Student: The target is bacteriohemerythrin from Bacillota.

Target sequence: MIQWKESYRLGIEEIDEQHKKLFEIANRAYELLKNDFVTDKYDRIVDIIEELKDYAVYHFSFEEKYMASIKYRKLFSHKVIHDDFIAKINEVDLDNVDESQDEYLLGILDFVVQWIEQHILGTDRQYVS

Starting minibinder: NNLSQAEIEAEIRRYALRVFAADRRGETDTSGVKARLTRALAGVKRERLIEAMDNVYDELSKRGLISSLVISVRTFAMRRVLAQQ

Co-folded model of the target and the binder:
């Protein structure tokens, strides 16, 4: 289970709430993946991953507008990092069932959550002063 | 392509200012300006392009020559240049 940590707080209320929402969506997928009593869980997890991707797109747009509003020097390179992540997520094959679906989906979720955590703690923190 | 960092920045600056001027005139078709940029920066490594883009936009934004909104809207036009890596 992945939880919001106070160390992720940047001090910008709307951005902090959006970061919390990203972890909340990811955690719903983790919890469903651990549930062996749901017969259609894989379809539901794929839907949650699509929701996470859509929310990340919304969040990145909001964050980029914030960085633009403060004339953040590295806005362009930060946007490239966002675009690269979305491109990576779009390469993920959510229709592939040739391997264990649990391991495949867990790997996707781990990648996404680790990326979000590293991004907040490293890259996002640079635009707050 | 053996451009110096200053020459890369000069081409990006030219592009940004022409796009900004076009926006002020209400023009929406900047395909010719994008095509020139793509041709001029062909073969330049991605990392050098990204650094140059940050430097130019930081410079122009501080001078009040382009708005942050124009930068955001036009960064999609720069994706083709970045994809040459």
């Amino acid at each position: 289970m992945i939880q919001w940590k106070e160390s992720y707080r940047l001090g910008i209320e709307e951005i902090d709430e959006q970061h919390k929402k990203l972890f909340e969506i990811a955690n719903r997928a983790y919890e469903l993946l651990k549930n062996d009593f749901v017969t259609d869980k894989y379809d539901r997890i794929v839907d949650i991953i699509e929701e996470l991707k859509d929310y990340a797109v919304y969040h990145f747009s909001f964050e980029e507008k914030y960085m633009a509003s403060i004339k953040y020097r590295k806005l362009f390179s930060h946007k490239v990092i966002h675009d690269d992540f979305i491109a990576k997520i779009n390469e993920v094959d959510l229709d592939n069932v040739d391997e264990s679906q649990d391991e495949y989906l867990l790997g996707i979720l781990d990648f996404v959550v680790q990326w979000i955590e590293q991004h907040i703690l490293g890259t996002d923190r640079q635009y707050v002063s | 392509n053996n451009l110096s960092q200053a020459e890369i920045e000069a081409e990006i600056r030219r592009y940004a200012l022409r796009v900004f001027a076009a926006d002020r005139r209400g023009e929406t078709d900047t395909s010719g300006v994008k095509a020139r940029l793509t041709r001029a920066l062909a073969g330049v490594k991605r990392e050098r392009l990204i650094e140059a883009m940050d430097n130019v936009y930081d410079e122009l934004s501080k001078r009040g020559l382009i708005s942050s909104l124009v930068i955001s809207v036009r960064t999609f036009a720069m994706r083709r240049v970045l994809a040459q890596q």

Every structure and outcome here is a computed view of the interface, not a laboratory measurement.

How do the binder changes Met53Phe and Asp58Glu together affect the favourability of binding?

Tutor: It is predicted to drop sharply. In the parent, the best design so far, these helix 3 residues both reach the target: Met53 rests against its Phe76, and Asp58 forms a salt bridge with its Arg73. The candidate has no reliable bound arrangement, and neither change can be blamed alone.

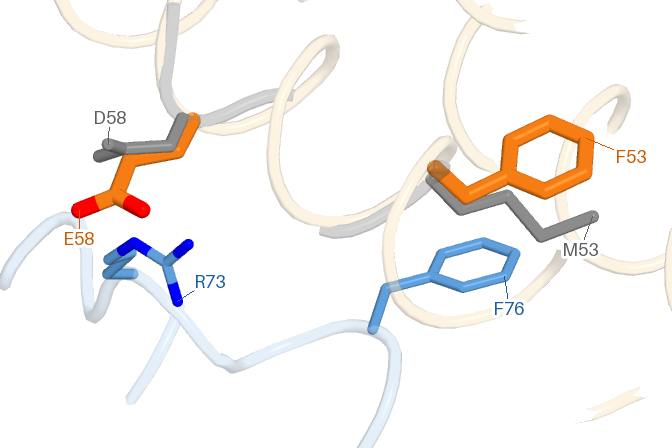
Met53Phe and Asp58Glu are overlaid on the parent's pose, with old side chains gray, new ones orange, and target Arg73 and Phe76 blue. Throughout, dashed lines are the polar contacts of just the one model drawn; the description keeps to bonds found in a majority of the models.

Student: Could Ala77Val cost the binder some grip?

Tutor: No, the predicted grip tightens. Ala77 in helix 4 has no lasting contact, whereas valine reaches target Phe76, probably burying more of that ring. Binder Met78 also gains contact with target Lys79 and Val80, and binder Val81 with Phe76. This candidate becomes the parent.

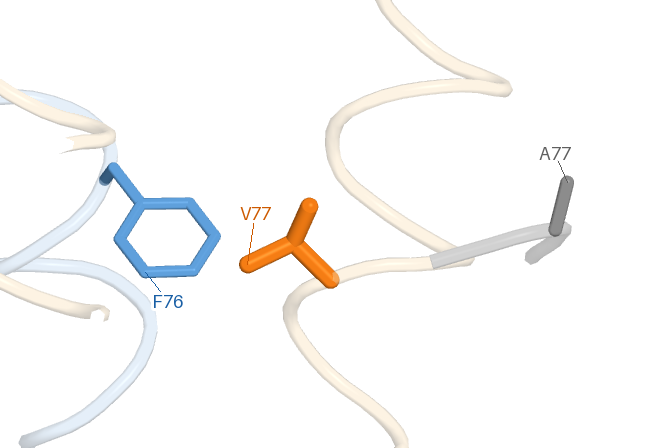
Ala77Val appears beside target Phe76, with the old binder overlaid on the new pose.

Student: Is the effect of Met78Phe on affinity positive, negative or null?

Tutor: Negative, as modelled. Met78 in helix 4 lies against target Phe76, Lys79 and Val80, while phenylalanine holds none of them. A rigid ring may be unable to follow the surface as flexible methionine does.

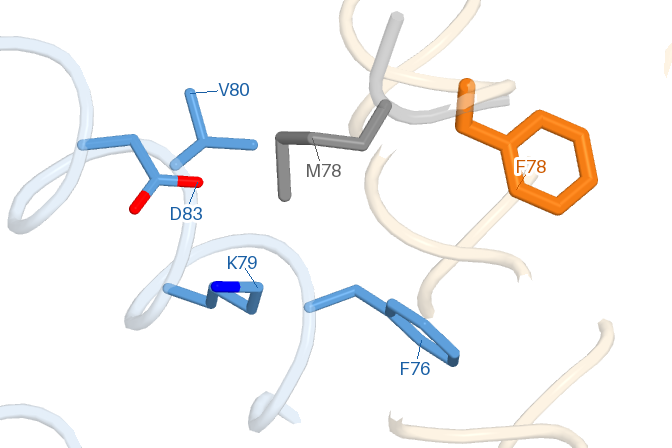
Met78Phe is shown with target Phe76, Lys79, Val80 and Asp83.

Student: What is the verdict on Tyr57Phe: tighter, looser or the same?

Tutor: Tighter in the prediction, so it is carried forward. Tyr57 in helix 3 touches target Leu75, yet phenylalanine has no persistent contact, so the contacts don't explain the gain. Removing the hydroxyl might lower the cost of shedding water.

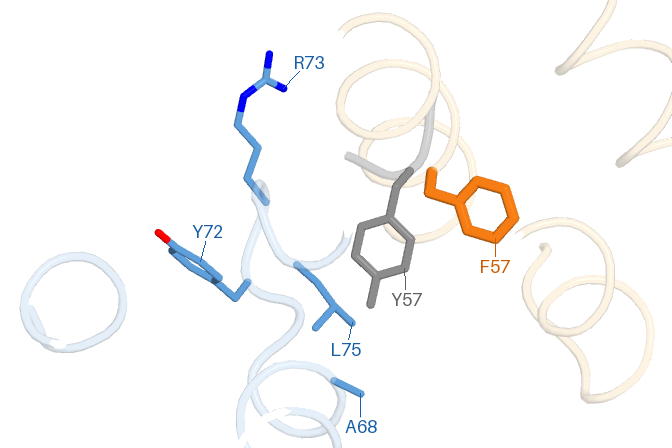
Tyr57Phe is shown with target Ala68, Tyr72, Arg73 and Leu75.

Student: Is Arg46Tyr predicted to improve on the parent?

Tutor: No, it is a large step backward. Arg46 in helix 3 forms a salt bridge with target Asp84. With neutral tyrosine the binder finds no convincing placement, suggesting that this charge pair helps anchor it.

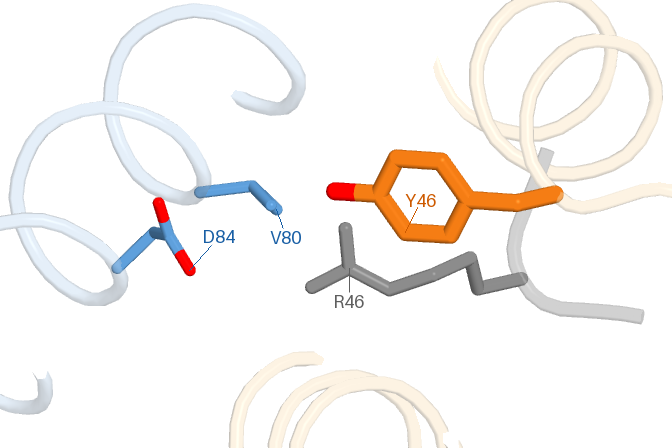
Arg46Tyr is shown with target Val80 and Asp84.

Student: If Ile50Phe were the only difference from the parent, would binding stay the same?

Tutor: No, it would be expected to fall steeply. Ile50 in helix 3 nestles against target Phe76, Ser77 and Val80. Phenylalanine leaves the docking uncertain, perhaps because its ring is the wrong shape for that space.

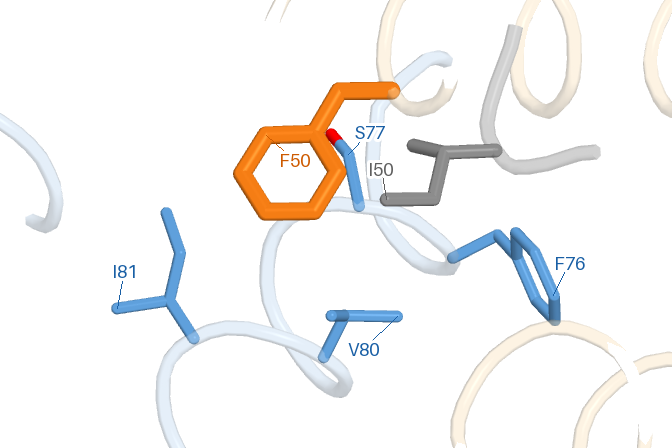
Ile50Phe is shown with target Phe76, Ser77, Val80 and Ile81.

Student: What do Asn55Gln and Leu82Lys do to the favourability of binding?

Tutor: The computed favourability goes far down. Asn55 in helix 3 hydrogen-bonds to target Arg73, and Leu82 in helix 4 leans on target Asp83. No dependable complex emerges with the pair. A longer amide might misplace the hydrogen bond, but the two effects cannot be separated.

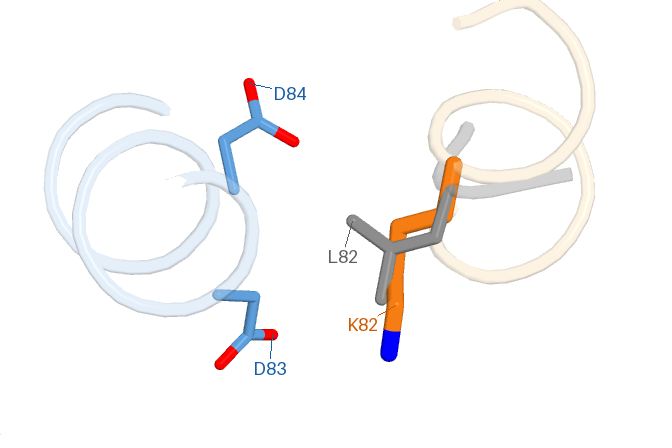
Leu82Lys is shown with target Asp83 and Asp84.

Student: Could Met78Ile weaken the binder's hold?

Tutor: Yes, the predicted hold loosens greatly. Methionine's fit against target Phe76, Lys79 and Val80 gives way to an unsettled complex. Isoleucine is also hydrophobic, but shorter and branched near the backbone, so shape seems to matter.

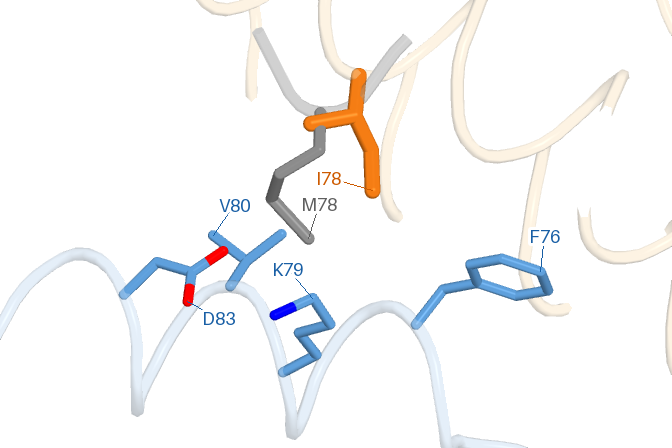
Met78Ile is shown with target Phe76, Lys79, Val80 and Asp83.

Student: Is Val81Leu positive, negative or null for affinity?

Tutor: Strongly negative, by prediction. Val81 in helix 4 touches target Phe76 and Val80, and with leucine the binder cannot be placed reliably. The extra carbon may crowd a close fit.

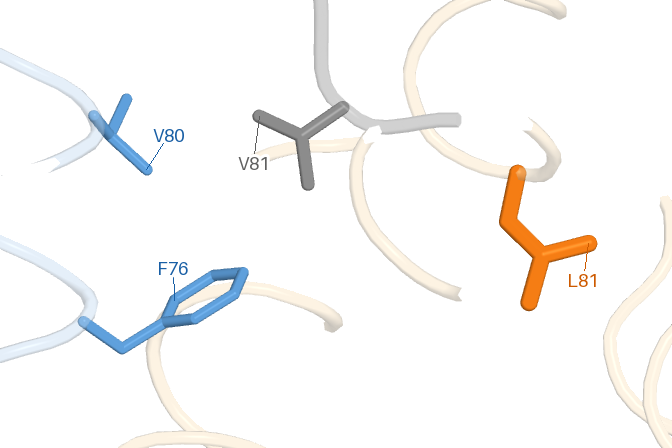
Val81Leu is overlaid on the parent's pose beside target Phe76 and Val80.

Student: Tighter, looser or the same with Asp58Asn?

Tutor: Looser, as computed. Asparagine still lies against target Arg73 but lacks the charge for the salt bridge, a plausible cause given its similar size. Binder Val77 also loses touch with target Phe76.

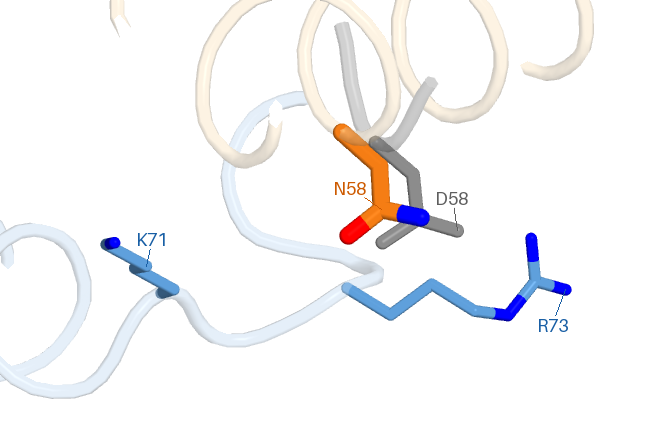
Asp58Asn is shown with target Lys71 and Arg73.

Student: Is Asn55Tyr expected to be an improvement?

Tutor: No, a major setback. Tyrosine gives up the hydrogen bond to target Arg73 and finds no stable replacement. Binder Asp58 loses its salt bridge to that arginine, and binder Val77 its contact with target Phe76, so the bulky ring may disturb more than its own site.

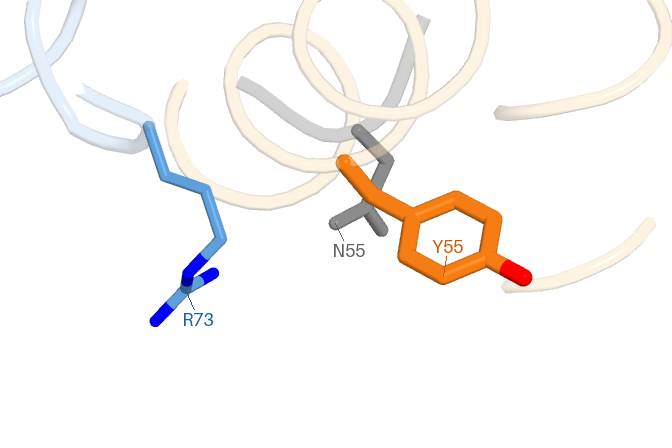
Asn55Tyr is shown with target Arg73.

Student: With Met78Trp alone, would binding be unchanged?

Tutor: No, modelled binding would decrease greatly, with no clear docking to replace methionine's contacts with target Phe76, Lys79 and Val80. Together with phenylalanine and isoleucine, tryptophan suggests this site needs a slender, flexible chain.

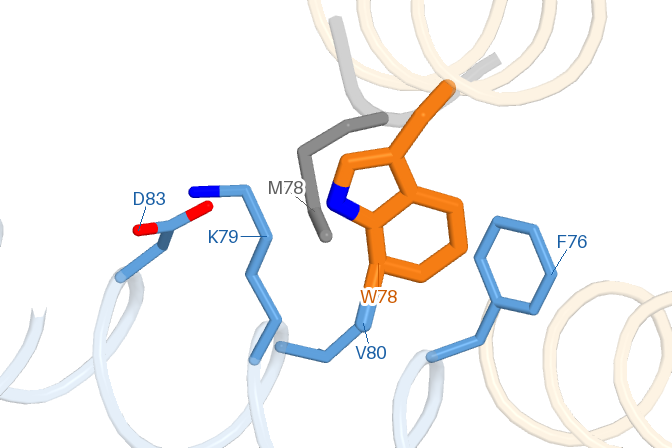
Met78Trp is shown with target Phe76, Lys79, Val80 and Asp83.

Student: How does the favourability of binding respond to Ile50Gln?

Tutor: It plunges in the prediction, and the binder's position becomes uncertain. Where isoleucine meets target Phe76, Ser77 and Val80, a polar amide would probably give up water for little return.

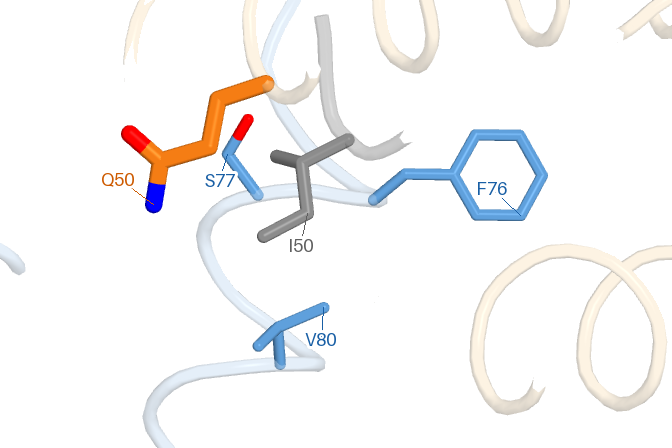
Ile50Gln is shown with target Phe76, Ser77 and Val80.

Student: Could Ile50Val cost some grip?

Tutor: Yes, the expected grip loosens severely. Valine is just one carbon smaller, yet no trustworthy fit against target Phe76, Ser77 and Val80 remains. Larger, polar and smaller replacements all suffer, which suggests a close match to isoleucine's shape.

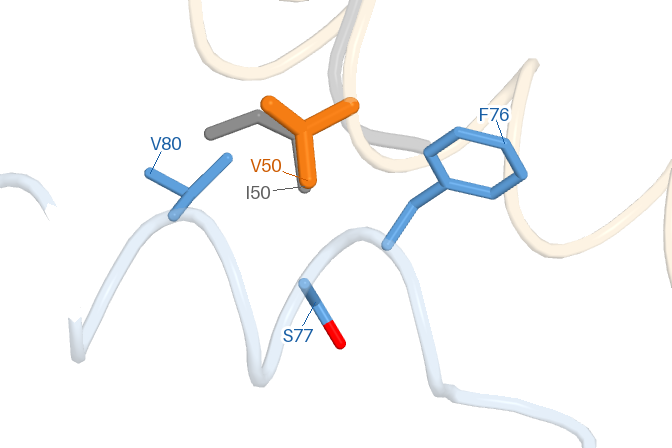
Ile50Val is shown with target Phe76, Ser77 and Val80.

Student: What is the verdict on Ser68Glu with Arg74Met?

Tutor: Much tighter, as predicted, and both helix 4 changes enter the parent. Binder position 68 has no consistent contact before or after. At binder position 74, both side chains touch target Phe76, though uncharged methionine may suit the ring better.

The binder also shifts. Its Asp54 gains a hydrogen bond to the backbone of target Leu75 and contact with Phe76, and its Phe57 reaches target Lys71. Meanwhile its Ile50 and Val77 leave Phe76, and its Met78 leaves target Lys79. Neither change can take the credit alone.

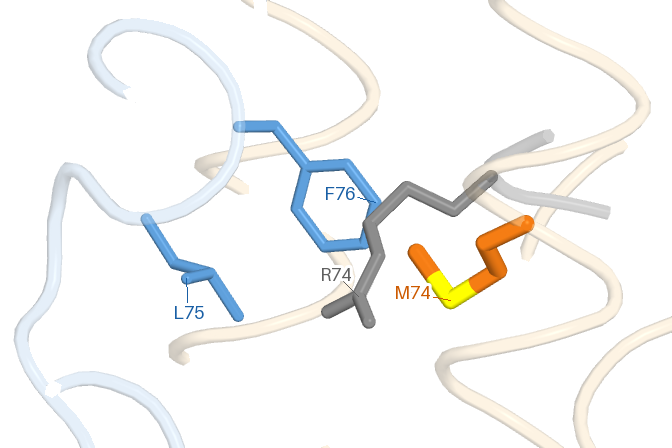
Arg74Met is shown with target Leu75 and Phe76.

Student: Is the effect of Met53Leu positive, negative or null?

Tutor: About null for predicted affinity, so the parent keeps Met53. Both side chains rest against target Phe76, and leucine apparently offers comparable hydrophobic cover.

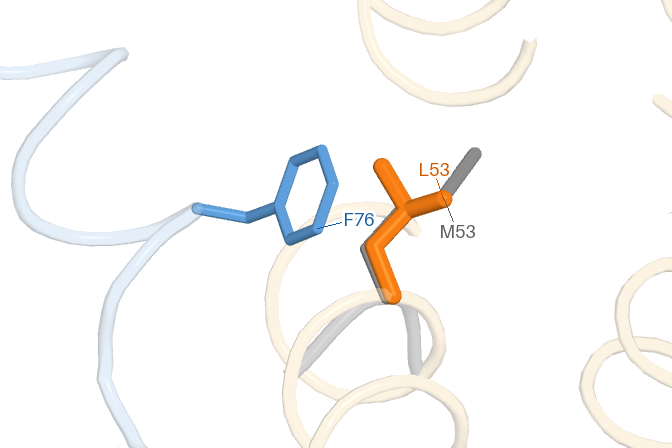
Met53Leu is shown with target Phe76.

Student: Is Phe57Glu predicted to improve on the parent?

Tutor: No, it falls far behind. Binder Phe57 now spans target Lys71, Leu75 and Phe76, while glutamate keeps only Phe76 and forms no salt bridge with the lysine. It likely sacrifices packing and puts a charge beside nonpolar groups.

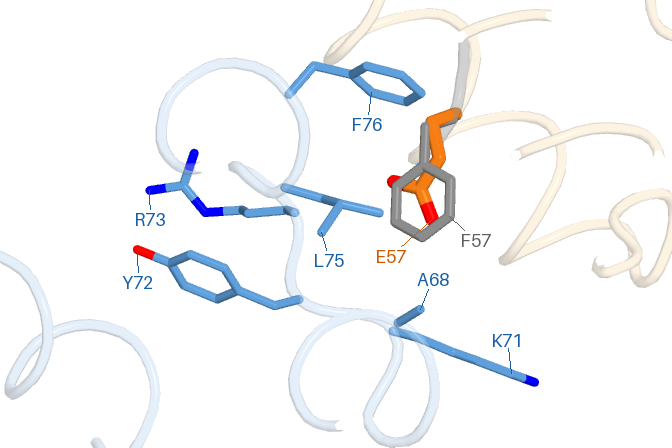
Phe57Glu is shown with target residues including Lys71, Leu75 and Phe76.

Student: If Leu17Glu and Asp58Glu were the only differences, would binding remain the same?

Tutor: Yes, roughly, in the prediction, and neither is kept. Binder position 17 in helix 1 has no regular target contact either way. Asp58 in this parent touches target Arg73 without a salt bridge. Glutamate restores one, but the pair brings no clear gain.

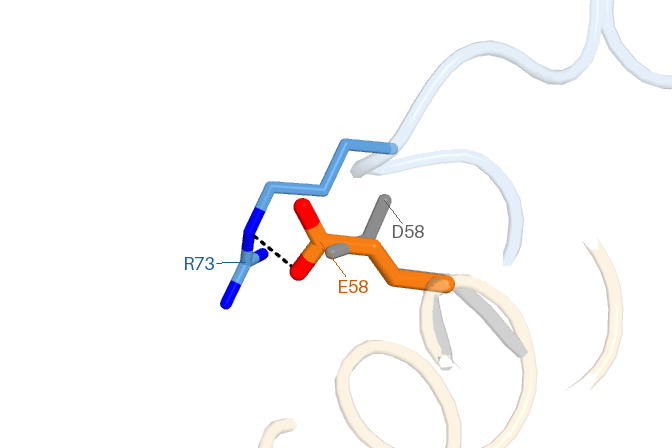
Asp58Glu is shown with target Arg73.

Student: Which design is best overall?

Tutor: The one carrying Tyr57Phe, Ser68Glu, Arg74Met and Ala77Val. It is predicted to bind far better than the start, with a confidently modelled interface.

Final sequence: NNLSQAEIEAEIRRYALRVFAADRRGETDTSGVKARLTRALAGVKRERLIEAMDNVFDELSKRGLISELVISVMTFVMRRVLAQQ

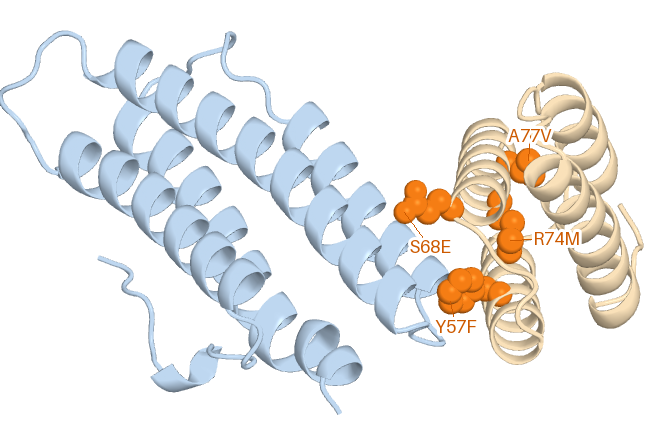
The final complex shows the target in pale blue and the binder in pale orange, with side chains that differ from the start as orange spheres.

Student: What does this target want from a binder?

Tutor: The predictions favour closely fitted hydrophobic side chains from helices 3 and 4. Binder Met53, Phe57, Met74 and Met78 surround target Phe76, while binder Ile50 and Met78 cover target Val80. Leucine also serves at binder position 53, and valine is preferred at 77 and 81, although neither keeps a steady contact in the final complex.

Around that core they favour polar partners. Binder Arg46 and Arg79 pair with target Asp84 and Asp83, respectively. Binder Asp54 hydrogen-bonds to the target backbone from Leu75 to Ser77, and binder Thr75 to target Lys79. Binder Asn55 and an acidic residue at 58 meet target Arg73.

They disfavour aromatic rings at binder positions 46, 50, 55 and 78, a negative charge at 57, and even modest reshaping of Ile50, Met78 or Val81.